# Pairing a minibinder with the charged surface of YajC

How can a small protein grip a surface where greasy side chains lie among flexible, water-loving lysines? Covering the nonpolar groups is favorable, but stripping water from the charges beside them has a cost. This is the problem posed by a site on the Sec translocon accessory complex subunit YajC from Flavobacteriales.

Target sequence: MIRPQAKKQKKEKKFQNELNKGTKVVTHSGMHGKISEVNDTTCVIDTGSGKVVFEKNAISAELSLARTPVVDKKQ

Starting design, an 84-residue minibinder: SSPAAEAKVPAATPRLSKEVKRIAREFPNEAEAKIKELFKNVGDGVTAEMKDYDSDSVVGTLTDEDGNTYLMIVDLDEPDDDDQ

Modelled complex:
């Protein structure tokens, strides 16, 4: 029986391993950007107005992963 | 009626996720090759590429016409979501 938290941790690890230059990301604080560089524990995020260094764990996998667009289902 | 707000997310993501799960279920011995081919034929102005494949999940990227790349992870050990 797999615990939900263990599965979430595995998915986050895969997400971090696939971070490359050009990947669209969102931080836990809601900042949007594109990966400019990837280092061992940090990455550089291009916000459109400048580049900011973040810890990799500051990036939210849940907010960054591609998902179904939010649309009105009655339209 | 209200004005609609649109998010800039590739429209192909839900279709790809569903097809990846179907291929992995129906063709377990050929899933990697078939899913790789599926990613090459997405259409709708989206370029996709399979980045990683294992028994638990598939990782891919979707690139829009502006060059923005989005990561996609599909869980293979979960059933299809029927609210799609």
């Amino acid at each position: 029986m797999i615990r939900p938290q263990a599965k979430k941790q595995k998915k986050e690890k895969k997400f971090q391993n696939e971070l490359n230059k050009g990947t669209k990301v969102v931080t836990h604080s809601g900042m949007h950007g594109k990966i400019s560089e990837v280092n061992d524990t940090t990455c550089v995020i291009d916000t459109g107005s400048g580049k900011v260094v973040f810890e990799k764990n500051a990036i939210s996998a849940e907010l960054s992963l591609a998902r179904t667009p939010v649309v009105d289902k009655k339209q | 009626s209200s004005p609609a707000a649109e998010a800039k997310v590739p429209a192909a993501t839900p279709r790809l996720s569903k097809e990846v799960k179907r291929i992995a279920r129906e063709f377990p011995n050929e899933a990697e090759a078939k899913i790789k081919e599926l990613f090459k034929n997405v259409g709708d102005g989206v370029t996709a590429e399979m980045k990683d494949y294992d028994s638990d999940s598939v990782v891919g990227t979707l690139t829009d016409e502006d060059g923005n790349t989005y990561l996609m992870i599909v869980d293979l050990d979960e059933p299809d979501d029927d609210d799609q």

All structures and outcomes here are computed predictions, untested by experiment. Each variant makes one edit to the binder and is compared with the running best, initially the starting design.

## N68E

N68, on the binder's third strand, rests against target K24 and hydrogen-bonds to target K34. Is predicted binding gained or reduced with N68E?

Reduced. The model cannot place this variant reliably, so no contacts explain why an acid fares poorly near two lysines. N68 stays.

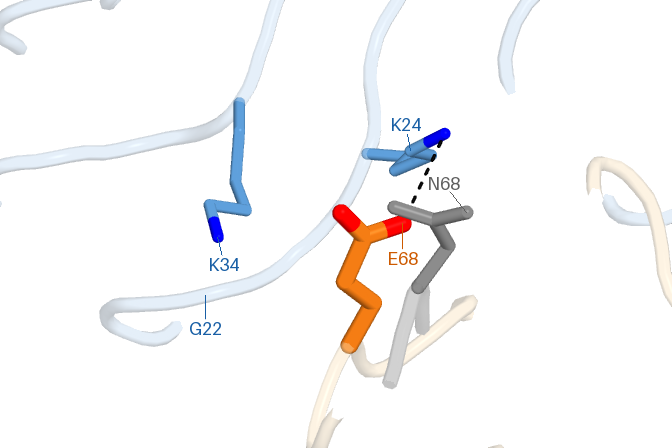
N68E beside target G22, K24 and K34, with the old side chain gray, the new one orange and target residues blue. Each close-up shows one of several predicted models, with close polar atoms joined by dashes; the discussion ignores those that don't recur across predictions.

## I73E

On the same strand, I73 nestles against target K11, F15 and L65. Is I73E a predicted upgrade?

No, a downgrade. No dependable structure emerges, but a charge would probably be costly to bury against phenylalanine and leucine. I73 is kept.

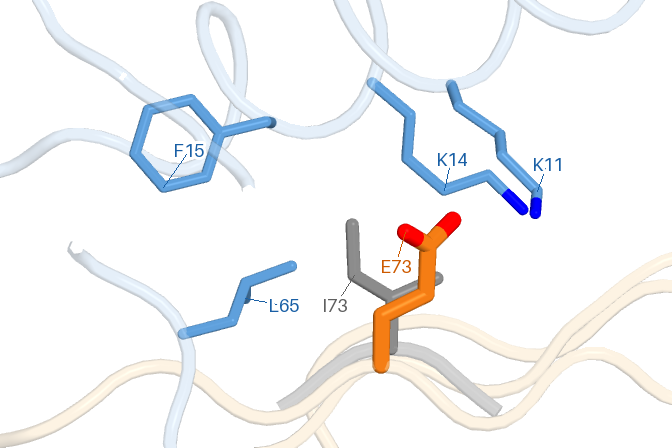
I73E with target K11, K14, F15 and L65.

## L71I

Binder L71, also on the third strand, touches target F15, E18 and T23 and shares a backbone hydrogen bond with target A66. Would L71I tighten or loosen the modelled grip?

Tighten it, and this variant becomes the running best. Isoleucine keeps those contacts and adds target L19 and L65, suggesting that branching nearer the backbone fits this patch better. A close approach between two acids, binder D52 and target E18, also disappears, as does binder D75's packing against target K7.

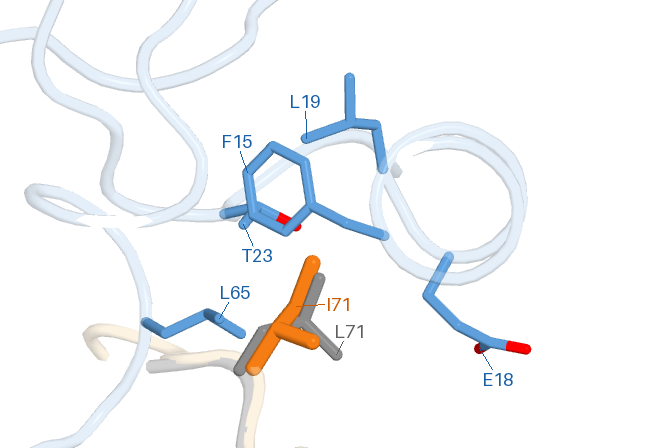
L71I with target F15, E18, L19, T23 and L65.

## I71V

Binder I71 now touches target F15, E18, L19, T23 and L65. In the computational model, does I71V tighten or loosen the complex?

Neither; it holds about as well. Valine gives up target L19 and T23 but shares isoleucine's branching, which may preserve the essential fit. I71 stays.

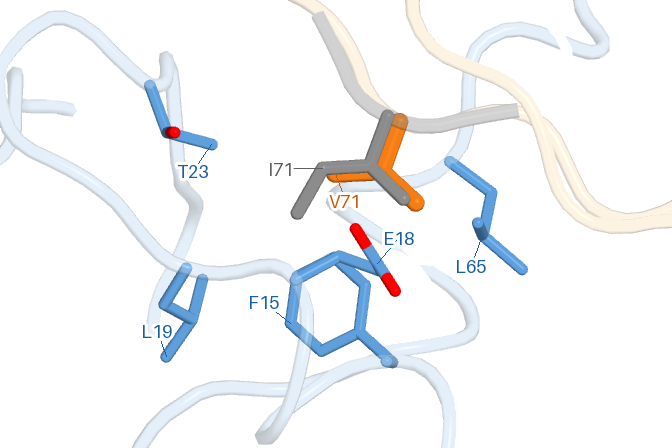
I71V with target F15, E18, L19, T23 and L65.

## I71M

Methionine puts an unbranched chain where binder I71 meets the patch around target F15. Does I71M raise, lower or preserve predicted binding?

It lowers it, so I71 remains. Contact with target T23 goes and binder D52 again approaches target E18, although binder S57 gains packing against target K14. Charge repulsion and the cost of ordering a flexible chain may both contribute.

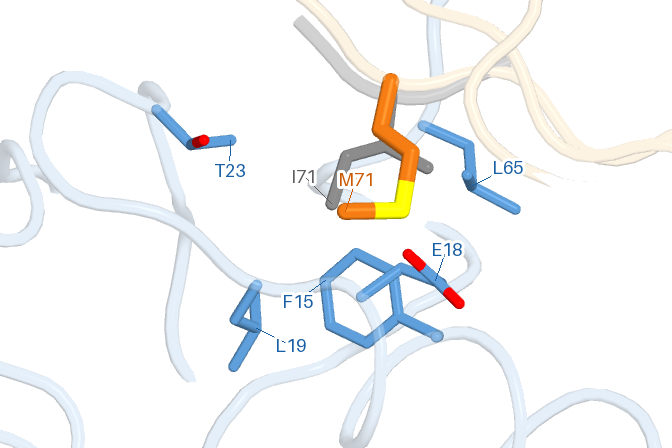
I71M with target F15, E18, L19, T23 and L65.

## P14R

P14, in the binder's first helix, only grazes target T68. Is predicted binding gained or reduced with P14R?

Gained, and R14 is carried forward. Arginine settles against target T68. Replacing proline, which lacks a backbone hydrogen-bond donor, may also steady the helix.

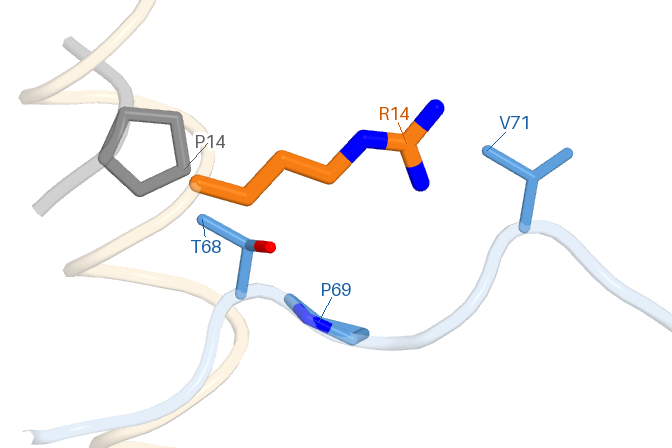
P14R with target T68, P69 and V71.

## N68D

Binder N68 lies against target K24 and offers target K34 a neutral hydrogen bond. Is N68D a predicted upgrade?

Yes, an upgrade, and D68 joins the running best. Aspartate keeps the packing and forms salt bridges with both lysines. Since glutamate fared worse in the starting design, the benefit probably depends on short reach as well as charge.

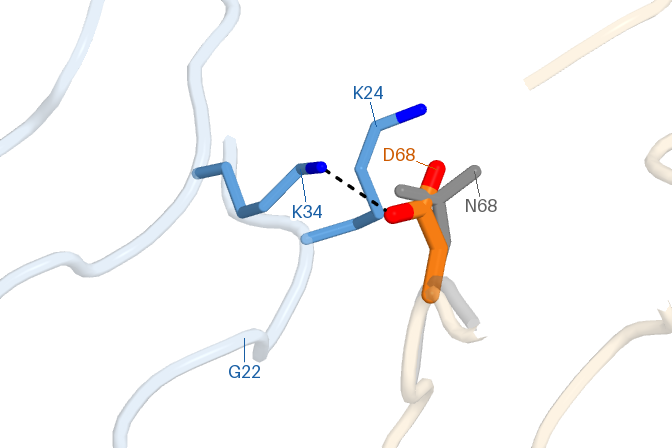
N68D with target G22, K24 and K34.

## I71L

This edit restores leucine where binder I71 spans the patch containing target F15, L19 and L65. Would I71L tighten or loosen the modelled grip?

Loosen it, so I71 stays. Leucine misses target L65, and binder K51 stops touching target E18. The two isomers rank as they did before, which points to shape.

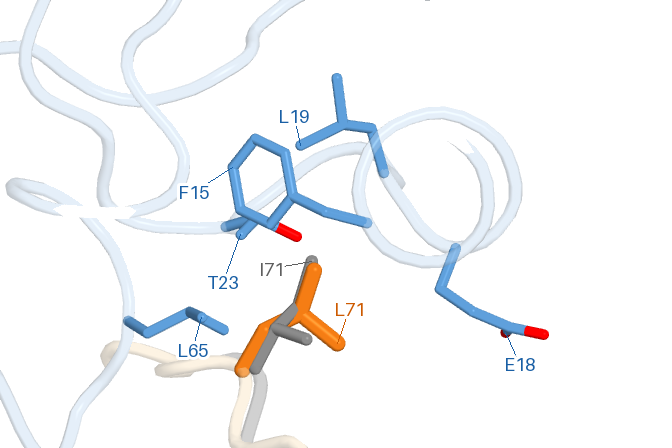
I71L with target F15, E18, L19, T23 and L65.

## R14P

In the running best, the binder's helical R14 has no lasting contact with the target. In the model, does R14P tighten or loosen the complex?

It loosens the complex greatly, and R14 is kept. Proline makes no lasting contact either, but the binder shifts. Its T13 packing and I71 backbone bond with target A66 are lost, along with D68's salt bridge to target K24. Proline probably acts through backbone shape, which can disturb distant contacts.

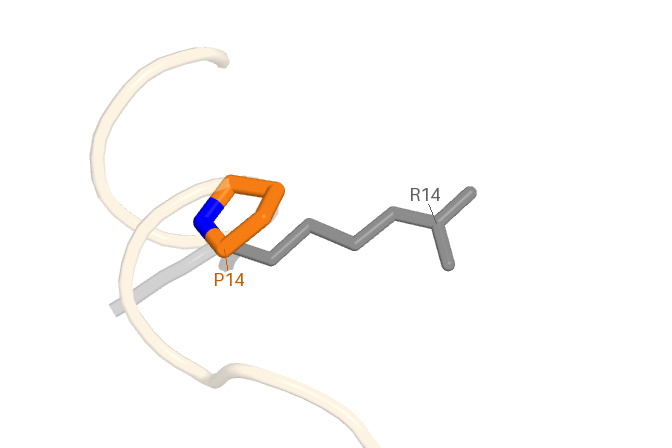
R14P, with the old binder laid onto the new pose and no target residue near enough to draw.

## D56W

D56, in a binder loop, forms a salt bridge with target K10. Does D56W raise, lower or preserve predicted binding?

It roughly preserves it, and D56 stays. Tryptophan lies against target K7, K10, K11 and K14, and binder D52 gains a salt bridge to K14. However, binder D75 and E78 lose theirs to target K11 and K7, so gains and losses plausibly cancel.

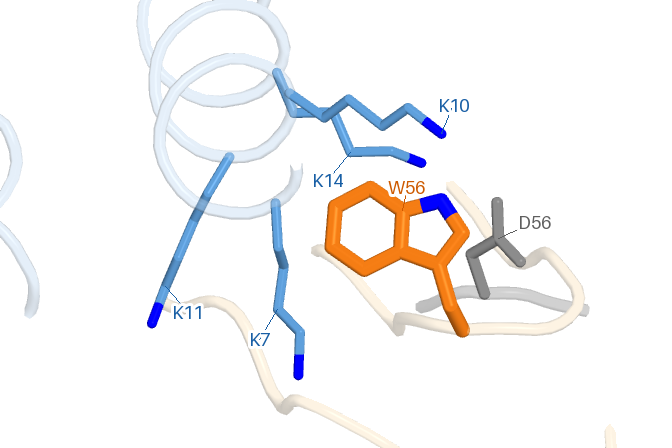
D56W with target K7, K10, K11 and K14.

## T13M

T13, in the binder's first helix, leans on target A66. Is predicted binding gained or reduced with T13M?

Neither; it is about unchanged, and T13 remains. Methionine finds no steady partner, and binder I71 loses its backbone bond to target A66. New contacts from binder E6 and Y70 to target R67 may compensate.

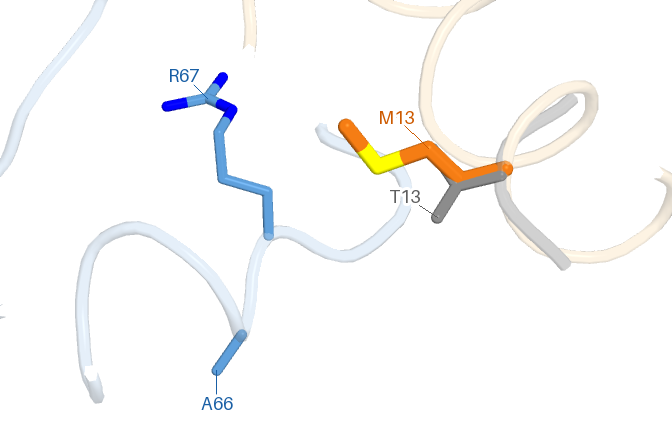
T13M with target A66 and R67.

## E6W

In the same helix, E6 makes a salt bridge with target K24. Is E6W a predicted upgrade?

No, a downgrade. Tryptophan makes no consistent target contact, so the edit seems to surrender a charge pair for nothing. E6 is kept.

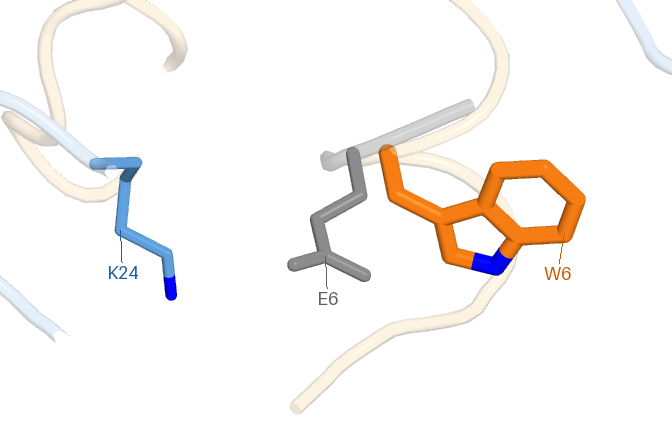
E6W with target K24.

## I71M alongside R14 and D68

With R14 and D68 in the binder, I71 still touches target F15, E18, L19, T23 and L65. Would I71M tighten or loosen the modelled grip here?

Loosen it, as before, and I71 stays. Contact with target T23 again goes, while target E18 loses binder K51 and has binder D52 close by. The repeat suggests a local misfit.

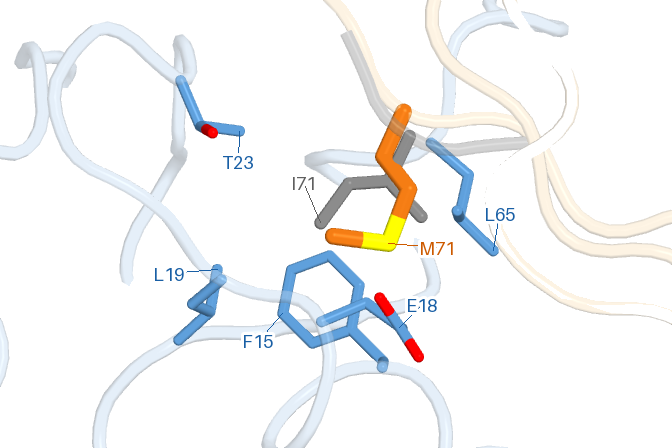
I71M with target F15, E18, L19, T23 and L65.

## I71T

Threonine brings a valine-like shape and a hydroxyl to the spot where binder I71 covers target F15 and its neighbors. In the model, does I71T tighten or loosen the complex?

It loosens the complex, so I71 remains. The backbone bond survives, but packing shrinks to target F15 and L65. Because valine was tolerated, polarity is a likelier cause than size.

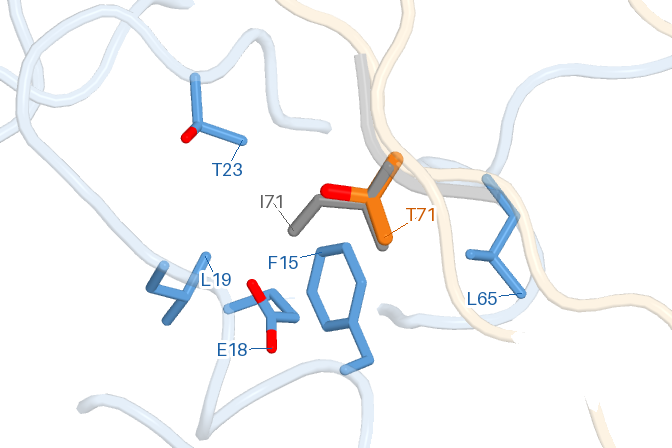
I71T with target F15, E18, L19, T23 and L65.

## D68H

Binder D68 pairs its charge with target K24 and K34. Does D68H raise, lower or preserve predicted binding?

It lowers it, and D68 stays. Histidine, usually neutral, touches both lysines but forms neither salt bridge. That loss probably outweighs renewed contact between binder R14 and target T68.

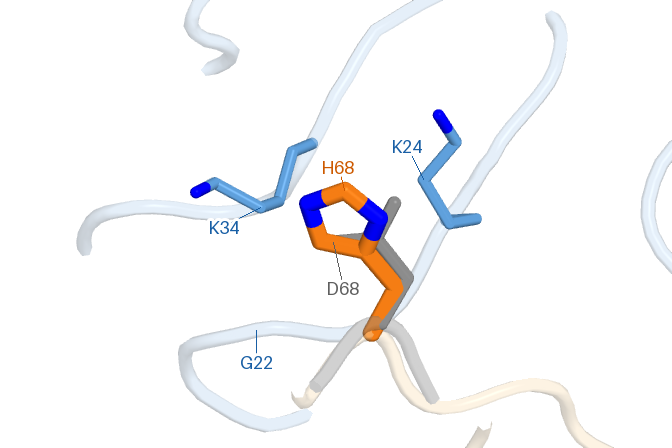
D68H with target G22, K24 and K34.

## I71W

Binder I71 shares target F15 and L65 with its strand neighbor I73. Is predicted binding gained or reduced with I71W?

Reduced, so I71 is kept. Tryptophan reaches target K11, K14, A61 and S64, and the binder gains contacts with target A66 and R67 elsewhere. Yet the ring leaves target E18, L19 and T23, while binder I73 loses F15 and L65. Its bulk apparently crowds out a useful neighbor.

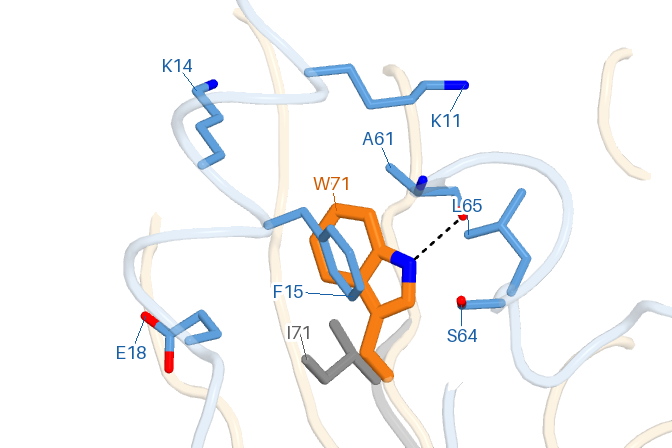
I71W with target K11, K14, F15, E18, A61, S64 and L65.

## Y70E

Y70, on the binder's third strand, lies against target K24. Is Y70E a predicted upgrade?

No, a large downgrade, and Y70 stays. Glutamate forms a salt bridge with target R67 instead, the binder shifts, and target A66 loses both its packing with binder T13 and its backbone bond with binder I71. The aromatic ring may help hold the strand in place.

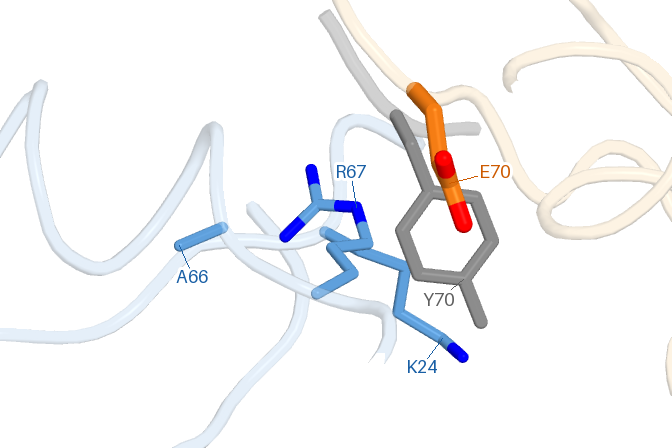
Y70E with target K24, A66 and R67.

## D56L

Leucine puts a nonpolar side chain in the binder loop where D56 pairs with target K10. Would D56L tighten or loosen the modelled grip?

Loosen it, so D56 remains. Leucine merely brushes target K14, apparently giving up the salt bridge without the broad packing that tryptophan supplied.

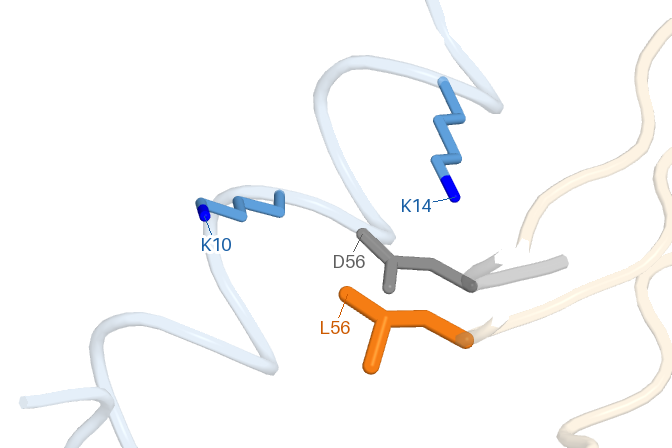
D56L with target K10 and K14.

## The overall best design

The best design carries P14R+N68D+L71I and is predicted to bind far better than the start, with a confidently modelled interface.

Final sequence: SSPAAEAKVPAATRRLSKEVKRIAREFPNEAEAKIKELFKNVGDGVTAEMKDYDSDSVVGTLTDEDGDTYIMIVDLDEPDDDDQ

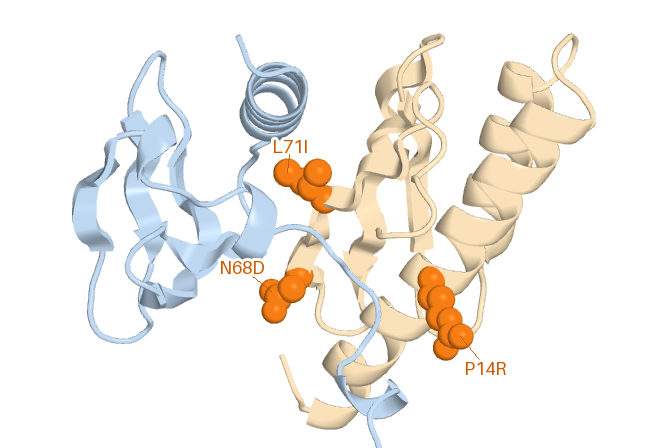
The whole final complex, with the target pale blue, the binder pale orange and side chains that differ from the start as orange spheres.

## What YajC wants from a binder

The predictions favor an interface built on the binder's third strand, with backbone hydrogen bonds from T69 to target G22 and K24 and from I71 to target A66. Binder position 71 suits a nonpolar side chain branched near the backbone: isoleucine, or valine about equally. Leucine, methionine, threonine and tryptophan all fare worse. On either side, binder Y70 and I73 are favored over glutamate.

Around this core, the predictions favor well-placed acids. Binder D68 pairs with target K24 and K34, E6 with target K24, and D56 with target K10, though tryptophan at 56 does about as well. Binder D54, D75 and E78 also pair with lysines, but their contributions were not tested by edits.

The model argues against proline at binder position 14, glutamate or histidine at 68, and trading any of the tested salt bridges for a nonpolar side chain that finds little to touch.